Substitutions in an antibody Fv against the PB1 domain of neutrophil cytosol factor 2

The target is the PB1 domain of human neutrophil cytosol factor 2, a component of the phagocyte NADPH oxidase.

Target sequence: PYTLKVHYKYTVVMKTQPGLPYSQVRDMVSKKLELRLEHTKLSYRPRDSNELVPLSEDSMKDAWGQVKNYCLTLWCENT

Starting antibody Fv: VH: EVQLVQSGAEVKKPGASVKVSCKASGYTSTFYYVHWVRQAPGQGLEWIGGIFLYSGTPKYRRKFQGRVTMTADTSTSTVYMELSSLRSEDTAVYYCTRDVPLGDRYYPAYWGQGTLVTVSS VL: DVQVTQSPSSLSASVGDRVTITCRSSQSLLDDLGYNELSWYLHKPGKAPQLLIYGASSRASGVPDRFSGSGSGTDFTLTISSLQPEDFATYYCLQNYDDLYTFGQGTKVEIK

Predicted starting complex, target first:
């Protein structure tokens, strides 16, 4: 299991499995933060960038490539 | 069961480079780190760096930054470590090791047999 | 960088003795999920290192129960309750709390 760390208004940590699809990752975060799915906007930071990029089905494989020390870090907004 | 087999011993002159390989057999997941650890004669174990196989992204101990390059060929399940600008103090046995999930964390648990690199004039 | 320091650097003991080795970290190794990111290894000349203890206190598969680990945060202990002839080796703690792993300097256990 990996660690999933999510920066929202506060930071939460939870266990996750490597390689999960976007929809499952979003469901986990939405449940943990008690947000509605449609209002759970996730982002990650690509290597060598200071900018956050939206997490999506298309970007999820790249997001798993950003794992450091078995930890995936995401940022969450309630929209 | 995972087995790690390293390339054979090397004798090098100062200033040269050495490239050591580490081939895994058995389980081939890329969601793990492979690390390189060395032991010079009379010294303790020293972590050099590691590479996350999924992304191919390495991380290095600061003292080796600029002299070490770690790469992976996932199609052959082989990881390489190249150390350049060799000095006599680089004489050591070099080990590759792969993390294993234990409990809810990851720890180096599968080790290669070691590769002796000797640097002498 | 997180540093770990072992004590003692070496010791001599007889078969049957209780042996205690300590590892002190410059920072707490307790992570956000409550796990101590500290492990113990045994290393004999000519052989690869062997994992003994993970998560500060859990024995790896096949490790005899005379080996035990304890501690949390910054102070950790490996105990061998009754030293056997095959336990002559150098022992290392390893921290993997930070992105960069660090071994202690090692403790050589010699049979008297």
């Amino acid at each position: 299991p990996y660690t999933l760390k999510v920066h929202y208004k506060y930071t939460v940590v939870m266990k996750t499995q490597p390689g999960l699809p976007y929809s499952q990752v979003r469901d986990m975060v939405s449940k943990k933060l008690e947000l509605r799915l449609e209002h759970t906007k996730l982002s990650y930071r690509p290597r060598d960038s200071n900018e956050l990029v939206p997490l999506s089905e298309d970007s999820m494989k790249d997001a798993w490539g950003q794992v450091k020390n078995y930890c995936l870090t995401l940022w969450c907004e309630n929209t | 069961e995972v087995q790690l087999v390293q390339s054979g011993a090397e004798v090098k002159k100062p200033g040269a480079s050495v490239k050591v390989s580490c081939k895994a057999s058995g389980y081939t997941s890329t969601f793990y780190y492979v690390h390189w650890v060395r032991q010079a004669p009379g010294q303790g174990l020293e972590w050099i760096g590691g590479i996350f196989l999924y992304s191919g992204t390495p991380k290095y101990r600061r003292k080796f930054q600029g002299r070490v390059t770690m790469t992976a060929d996932t199609s052959t399940s082989t990881v390489y470590m190249e150390l350049s600008s060799l000095r006599s103090e680089d004489t050591a046995v070099y080990y590759c090791t792969r993390d294993v999930p234990l409990g809810d964390r990851y720890y180096p648990a599968y080790w290669g047999q070691g590769t002796l690199v000797t640097v002498s004039s | 960088d997180v540093q770990v320091t072992q004590s003692p650097s070496s010791l001599s003991a007889s078969v049957g003795d209780r042996v205690t080795i300590t590892c002190r970290s410059s920072q707490s190794l307790l992570d956000d999920l409550g796990y101590n990111e500290l492990s113990w290894y045994l290393h004999k000349p000519g052989k690869a290192p062997q994992l003994l203890i993970y998560g500060a206190s859990s024995r790896a598969s096949g490790v005899p129960d005379r080996f035990s680990g304890s501690g949390s945060g910054t102070d950790f202990t490996l105990t061998i309750s009754s030293l056997q002839p095959e336990d002559f080796a150098t022992y290392y703690c390893l921290q993997n709390y930070d992105d960069l792993y660090t071994f202690g300097q090692g403790t050589k256990v010699e049979i008297k």

The site on the target combines strand residues (Tyr2, Thr3, Lys5 and Val13 to Lys15), helical residues (Lys61, Trp64 and Gly65) and loop residues (Pro1, Pro18, Gly19, Arg47 and Val67 to Tyr70). Antibody residues are labelled heavy or light and numbered sequentially along each chain, and residues without a chain label belong to the target. All structures and binding outcomes here are computational predictions, with none measured experimentally.

In the starting model, the heavy chain loops surround target Tyr2 and Tyr70 and reach the helix, while light CDR-L1 meets Lys5 and Val13. Each trial modifies the best design so far, called the incumbent, and is compared with it.

Trial 1 changes light Leu30 to Ile and outperforms the starting design in silico. Neither side chain at this CDR-L1 position holds a lasting contact with the target, but nearby light Leu33 gains packing against Met14 and Lys15. The beta-branched isoleucine may act indirectly, by adjusting how the loop lies on the strand. This design becomes the incumbent.

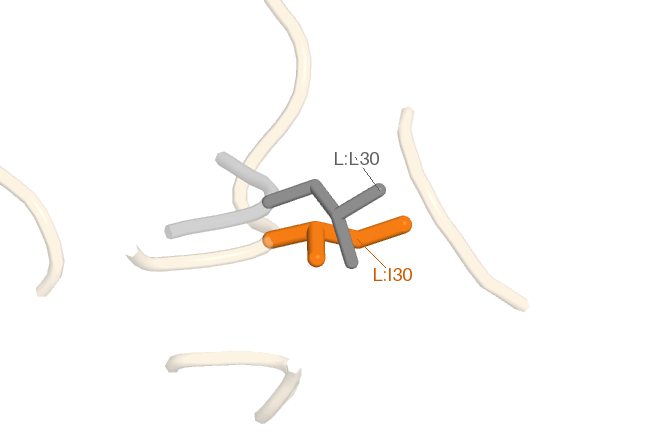
Light Leu30 to Ile, with the old side chain gray and the new one orange; target residues, blue in close-ups, are too distant to appear here. Throughout, dashed lines are the polar contacts of just the one model drawn; the text counts only contacts that most of the models share.

Trial 2, heavy Thr57 to Ser, ties with the incumbent and is not kept. Both residues hydrogen-bond to target Arg47 from CDR-H2 and rest against it. Serine retains the hydroxyl, so the methyl group of threonine appears dispensable.

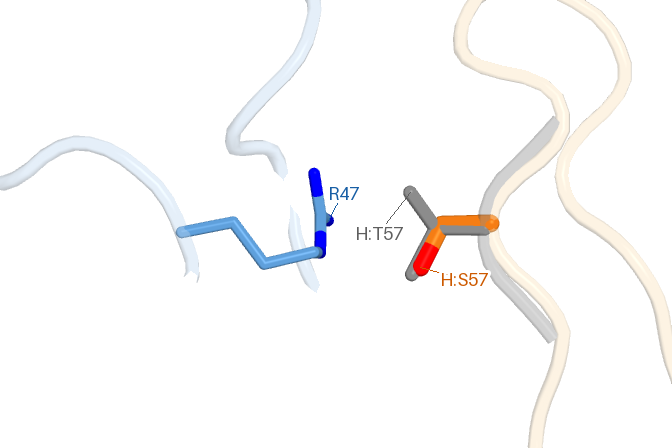
Heavy Thr57 to Ser, beside target Arg47.

In trial 3, heavy Phe31 to Ser underperforms in silico. The backbone hydrogen bond from this CDR-H1 position to target Tyr2 survives, but the ring's packing against Tyr2, Pro18 and Gly19 disappears, as do several CDR-H2 contacts. A small polar side chain probably cannot cover this largely nonpolar patch.

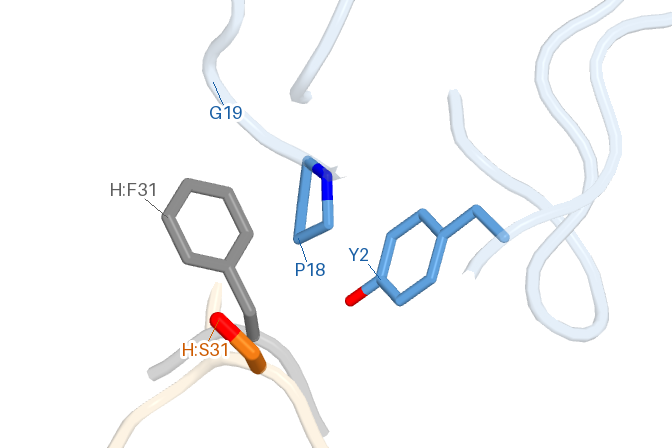
Heavy Phe31 to Ser, with target Tyr2, Pro18 and Gly19.

Trial 4 changes heavy Thr57 to Asp and comes out about level, leaving the incumbent in place. A salt bridge replaces the hydrogen bond to target Arg47. The charges are complementary, but the cost of stripping water from them may cancel the benefit.

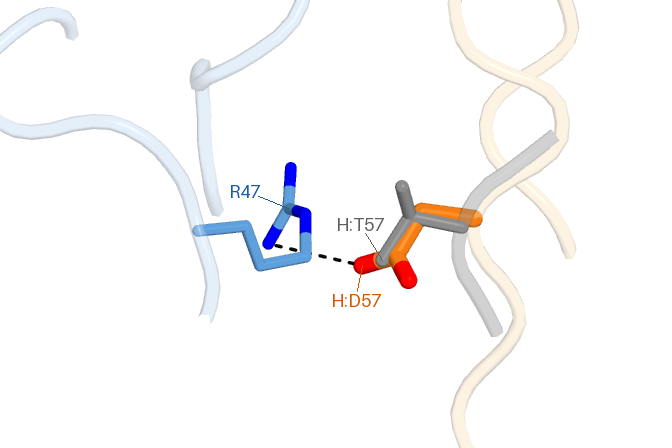
Heavy Thr57 to Asp, beside target Arg47.

With light Leu33 to Ser, trial 5 underperforms by a wide margin in silico. Leucine lies across target Thr3, Val13, Met14 and Lys15, whereas serine makes no stable contact. The salt bridge from light Asp32 to Lys5 and the hydrogen bond from heavy Arg105 to Thr3 also vanish, suggesting that hydrophobic packing on these strands supports the polar contacts around it.

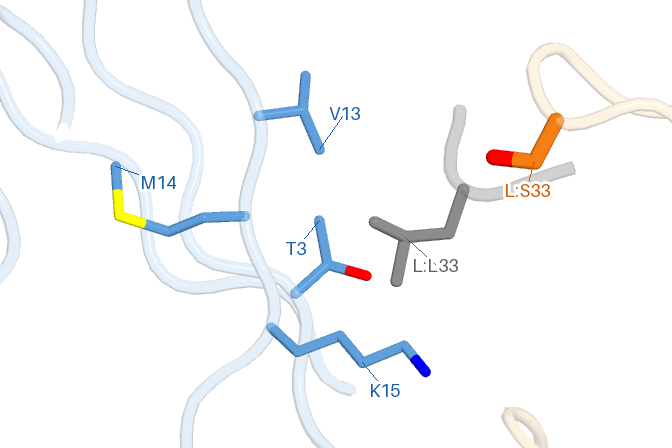
Light Leu33 to Ser, with target Thr3, Val13, Met14 and Lys15.

Trial 6 combines heavy Tyr33 to Pro with heavy Phe52 to Tyr and greatly underperforms in silico. In the incumbent, heavy Tyr33 packs against and hydrogen-bonds to target Asn69 and Tyr70, while heavy Phe52 touches Tyr2 and Val67. The variant cannot be placed reliably, so its contacts are unknown. Proline removes a backbone hydrogen-bond donor and may distort CDR-H1, but the two effects cannot be separated.

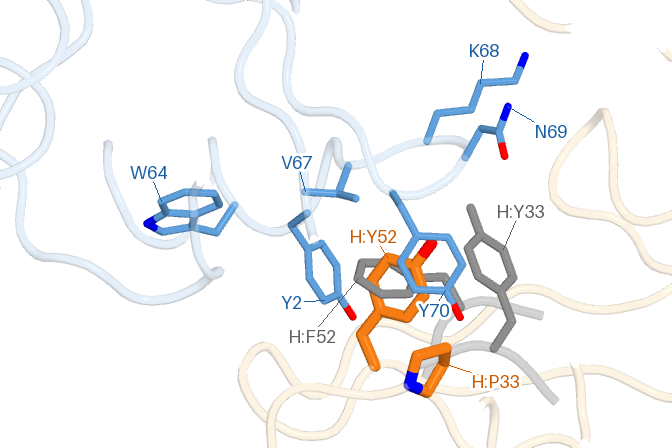
Heavy Tyr33 to Pro and heavy Phe52 to Tyr, with target Tyr2, Trp64 and Val67 to Tyr70.

Trial 7 pairs heavy Thr57 to Tyr with heavy Lys59 to Leu, and the pair underperforms in silico. The tyrosine stays against target Arg47 without the former hydrogen bond. The leucine packs against Lys68, whereas the lysine only grazes Asn69. Both changes make CDR-H2 more hydrophobic beside charged target residues, which may be a poor match.

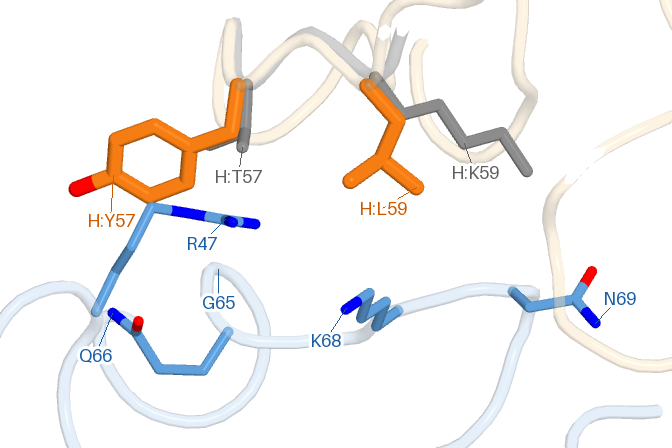
Heavy Thr57 to Tyr and heavy Lys59 to Leu, near target Arg47, Lys68 and Asn69.

In trial 8, heavy Tyr33 to Met underperforms severely in silico. Methionine keeps the backbone hydrogen bond to target Tyr70 but loses the bond to the Asn69 backbone and the packing against both residues. The antibody shifts on the target, and heavy Phe52 leaves Tyr2 and Val67. A flexible chain seems unable to replace the flat ring in setting the orientation.

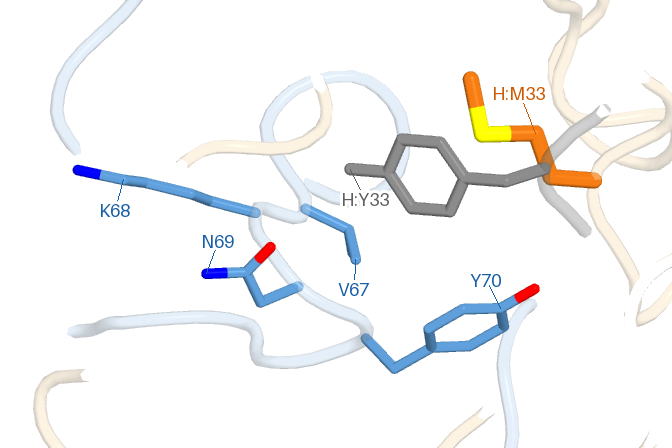
Heavy Tyr33 to Met, with target Val67, Lys68, Asn69 and Tyr70.

Trial 9 introduces heavy Ser55 to Leu and light Asp98 to Ser, and underperforms in silico. Heavy position 55 still lies against target Gly65, and light position 98 still only brushes Asn69. Elsewhere the heavy chain gains contacts, while light Leu33 loses Val13 and Met14. That loss may matter, but the local contacts do not show which substitution is responsible.

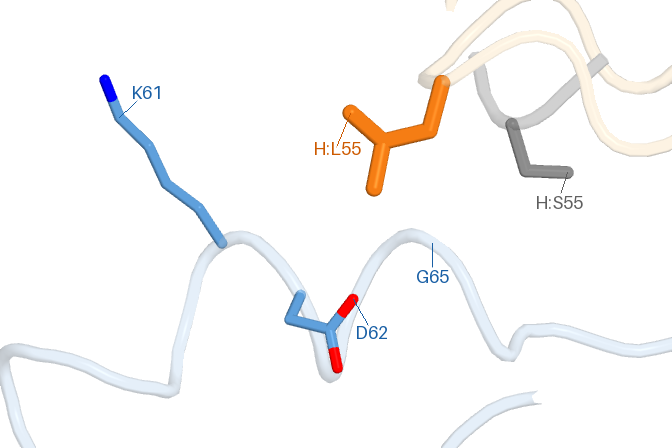
Heavy Ser55 to Leu, with target Lys61, Asp62 and Gly65.

Light Leu33 to Ile and light Asp99 to Glu together roughly match the incumbent in trial 10, and the pair is not adopted. Isoleucine retains only target Lys15 from the strand patch that leucine covers. In CDR-L3, glutamate preserves the aspartate's salt bridge to Lys68. The reduced packing is either tolerated or offset by the other change.

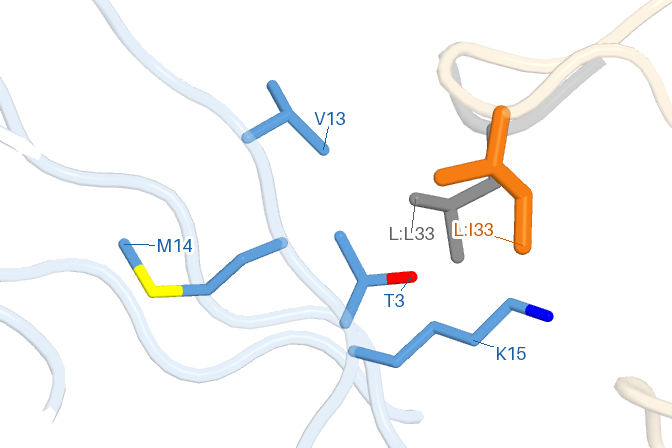
Light Leu33 to Ile, with target Thr3, Val13, Met14 and Lys15.

Trial 11, heavy Tyr106 to Met with light Asp99 to Ala, underperforms heavily in silico. The CDR-H3 tyrosine spans target Pro1, Tyr2 and Tyr70, but methionine reaches only Tyr70. Alanine gives up the salt bridge to Lys68 and touches Asn69 instead. Lost aromatic packing and lost charge could both contribute.

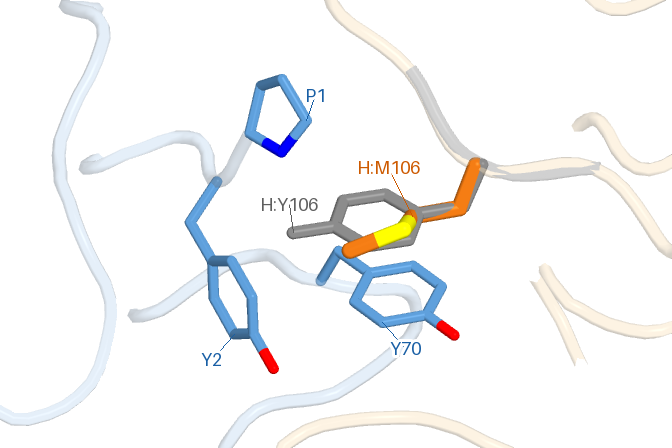
Heavy Tyr106 to Met, with target Pro1, Tyr2 and Tyr70.

In trial 12, the combination of heavy Phe52 to Trp and heavy Val100 to Ala underperforms in silico. Tryptophan keeps target Tyr2 and Val67 and adds Trp64 and Gly65, while heavy position 100 has no persistent contact before or after. The added contacts do not explain the result. The larger ring may crowd the site, or valine may help shape CDR-H3.

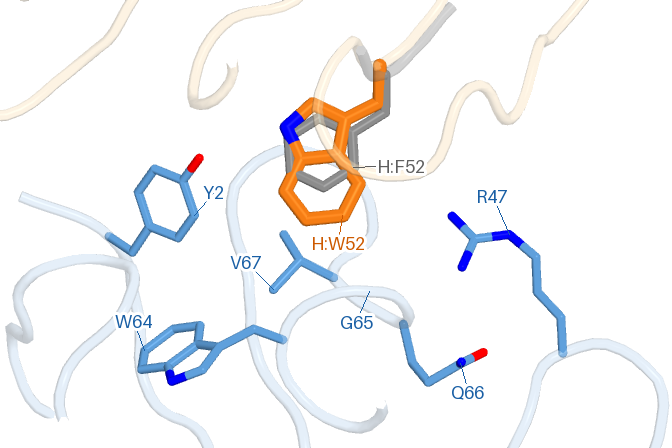
Heavy Phe52 to Trp, near target Tyr2, Trp64, Gly65 and Val67.

Trial 13 changes heavy Tyr106 to Ile and underperforms in silico. Isoleucine still meets target Tyr2 and Tyr70, but both it and heavy Asp104 are now out of contact with Pro1. As with methionine, an aliphatic side chain seems less able than tyrosine to bridge the start of the domain and Tyr70.

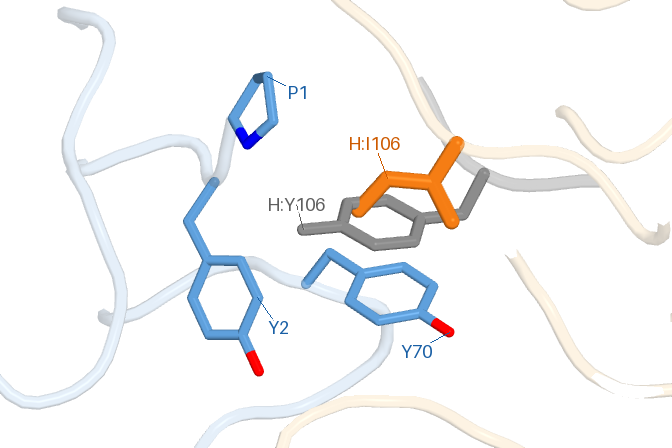
Heavy Tyr106 to Ile, with target Pro1, Tyr2 and Tyr70.

Trial 14 makes two substitutions, heavy Ser55 to Asn and heavy Tyr106 to Phe, and underperforms by a large margin in silico. The original serine sits against target Gly65, and the tyrosine against Pro1, Tyr2 and Tyr70. No dependable arrangement emerges for the variant, so contacts cannot explain the drop. Extra bulk near the helix and the missing tyrosine hydroxyl are both possible causes.

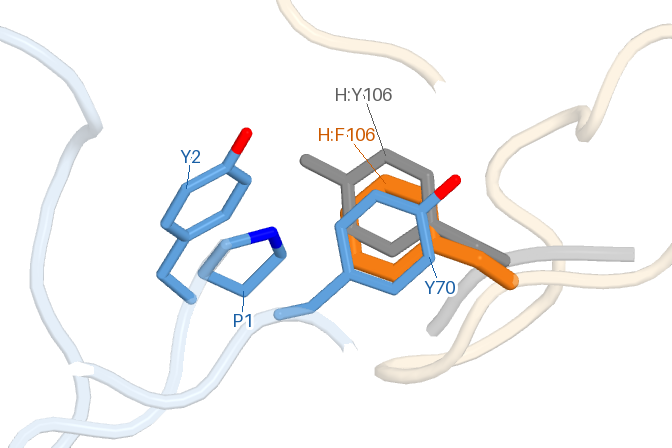
Heavy Tyr106 to Phe, with target Pro1, Tyr2 and Tyr70.

In trial 15, heavy Thr57 to Tyr alone performs on a par with the incumbent, which stays. Like threonine, tyrosine lies against target Arg47 and hydrogen-bonds to it. The decline in trial 7 therefore probably stems from heavy Lys59 to Leu, by itself or in combination with the tyrosine.

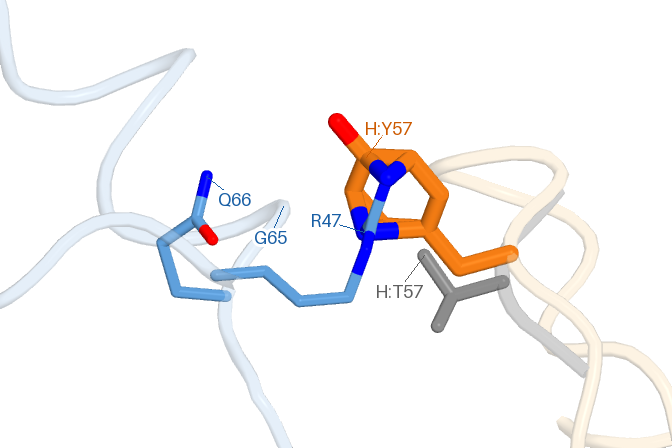
Heavy Thr57 to Tyr, with target Arg47, Gly65 and Gln66.

Trial 16, light Asp99 to Glu alone, slightly outperforms the incumbent in silico and replaces it. Aspartate forms a salt bridge with target Lys68, whereas the longer glutamate here only skims Asn69, so the contacts do not account for the small gain. The result hints that light Leu33 to Ile carries a small cost in trial 10.

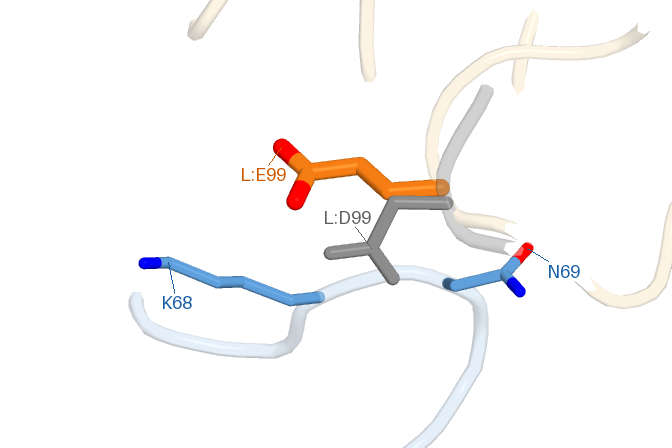
Light Asp99 to Glu, with target Lys68 and Asn69.

Trial 17 joins heavy Tyr33 to Phe with heavy Pro101 to Glu and outperforms the incumbent in silico, so both are carried forward. Phenylalanine keeps the packing and backbone hydrogen bond with target Tyr70 but releases Asn69, which gains a hydrogen bond from the backbone of light Asn96. In CDR-H3, glutamate reaches Pro1, where proline has no regular contact. The hydroxyl at heavy position 33 appears dispensable if the ring remains, although neither substitution can be credited alone.

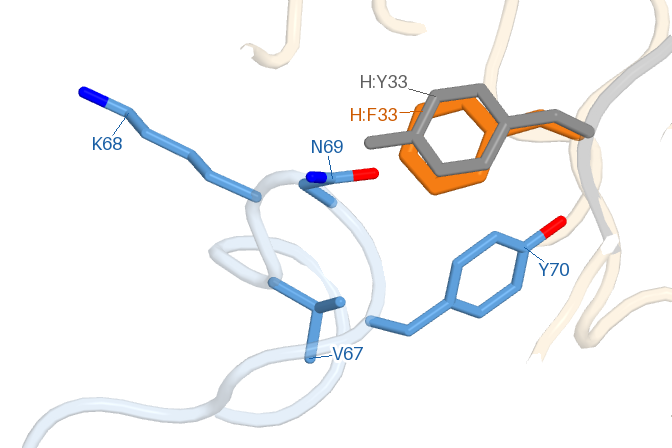
Heavy Tyr33 to Phe, with target Val67, Lys68, Asn69 and Tyr70.

In trial 18, light Glu99 to Leu underperforms in silico. Leucine packs against target Lys68 and Asn69, which glutamate only grazes. Closer contact evidently does not suffice, and an acidic group may suit this polar, positively charged surface even without a fixed salt bridge.

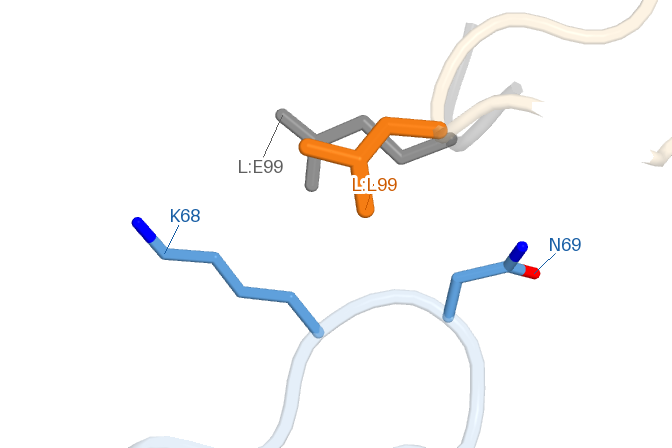
Light Glu99 to Leu, with target Lys68 and Asn69.

Trial 19 changes heavy Glu101 to Met, and the variant underperforms in silico. Both side chains touch target Pro1. Elsewhere, light Leu33 loses Met14 and light Tyr35 loses its packing against Lys15, although light Glu99 gains a salt bridge to Arg47. With the local contact retained, the preference may reflect glutamate's charge or polarity.

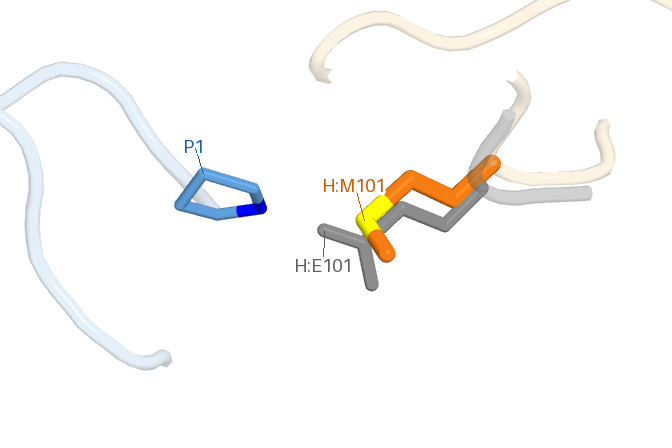
Heavy Glu101 to Met, beside target Pro1.

The best design overall is that of trial 17, which carries light Leu30 to Ile, light Asp99 to Glu, heavy Tyr33 to Phe and heavy Pro101 to Glu. It far outperforms the starting design in silico, and its interface is predicted with confidence.

Final sequence: VH: EVQLVQSGAEVKKPGASVKVSCKASGYTSTFYFVHWVRQAPGQGLEWIGGIFLYSGTPKYRRKFQGRVTMTADTSTSTVYMELSSLRSEDTAVYYCTRDVELGDRYYPAYWGQGTLVTVSS VL: DVQVTQSPSSLSASVGDRVTITCRSSQSLIDDLGYNELSWYLHKPGKAPQLLIYGASSRASGVPDRFSGSGSGTDFTLTISSLQPEDFATYYCLQNYDELYTFGQGTKVEIK

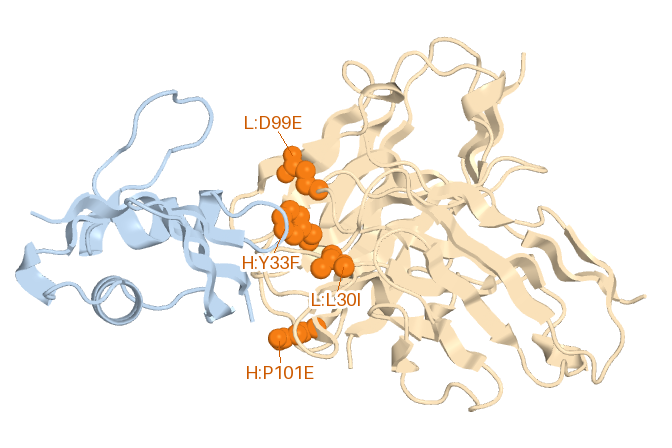
The final complex, with the target pale blue, the antibody pale orange and the side chains that differ from the start shown as orange spheres.

Against this target, the predictions favor an aromatic core: heavy Phe31 over target Pro18 and Gly19, a ring at heavy position 33 against Tyr70, and heavy Tyr106 across Pro1, Tyr2 and Tyr70. Heavy Phe52 and the small heavy Ser55 sit beside Gly65, though their replacements are tested only in pairs. On the strands, the predictions favor a hydrophobic residue at light position 33, preferably leucine, with isoleucine nearby at light position 30. The final model also has salt bridges from light Asp32 to Lys5 and heavy Asp104 to Lys15, and hydrogen bonds from heavy Asp99 to Tyr70 and heavy Tyr54 to the Lys61 backbone, none of them probed by substitution.

Around this core, the predictions favor glutamate at light position 99 and heavy position 101, while heavy position 57 accepts varied side chains that can make a polar contact with Arg47. They argue against replacing the core rings with small or aliphatic residues, shrinking light Leu33 to serine, or exchanging the surrounding charged residues for hydrophobic ones, even where doing so adds contacts.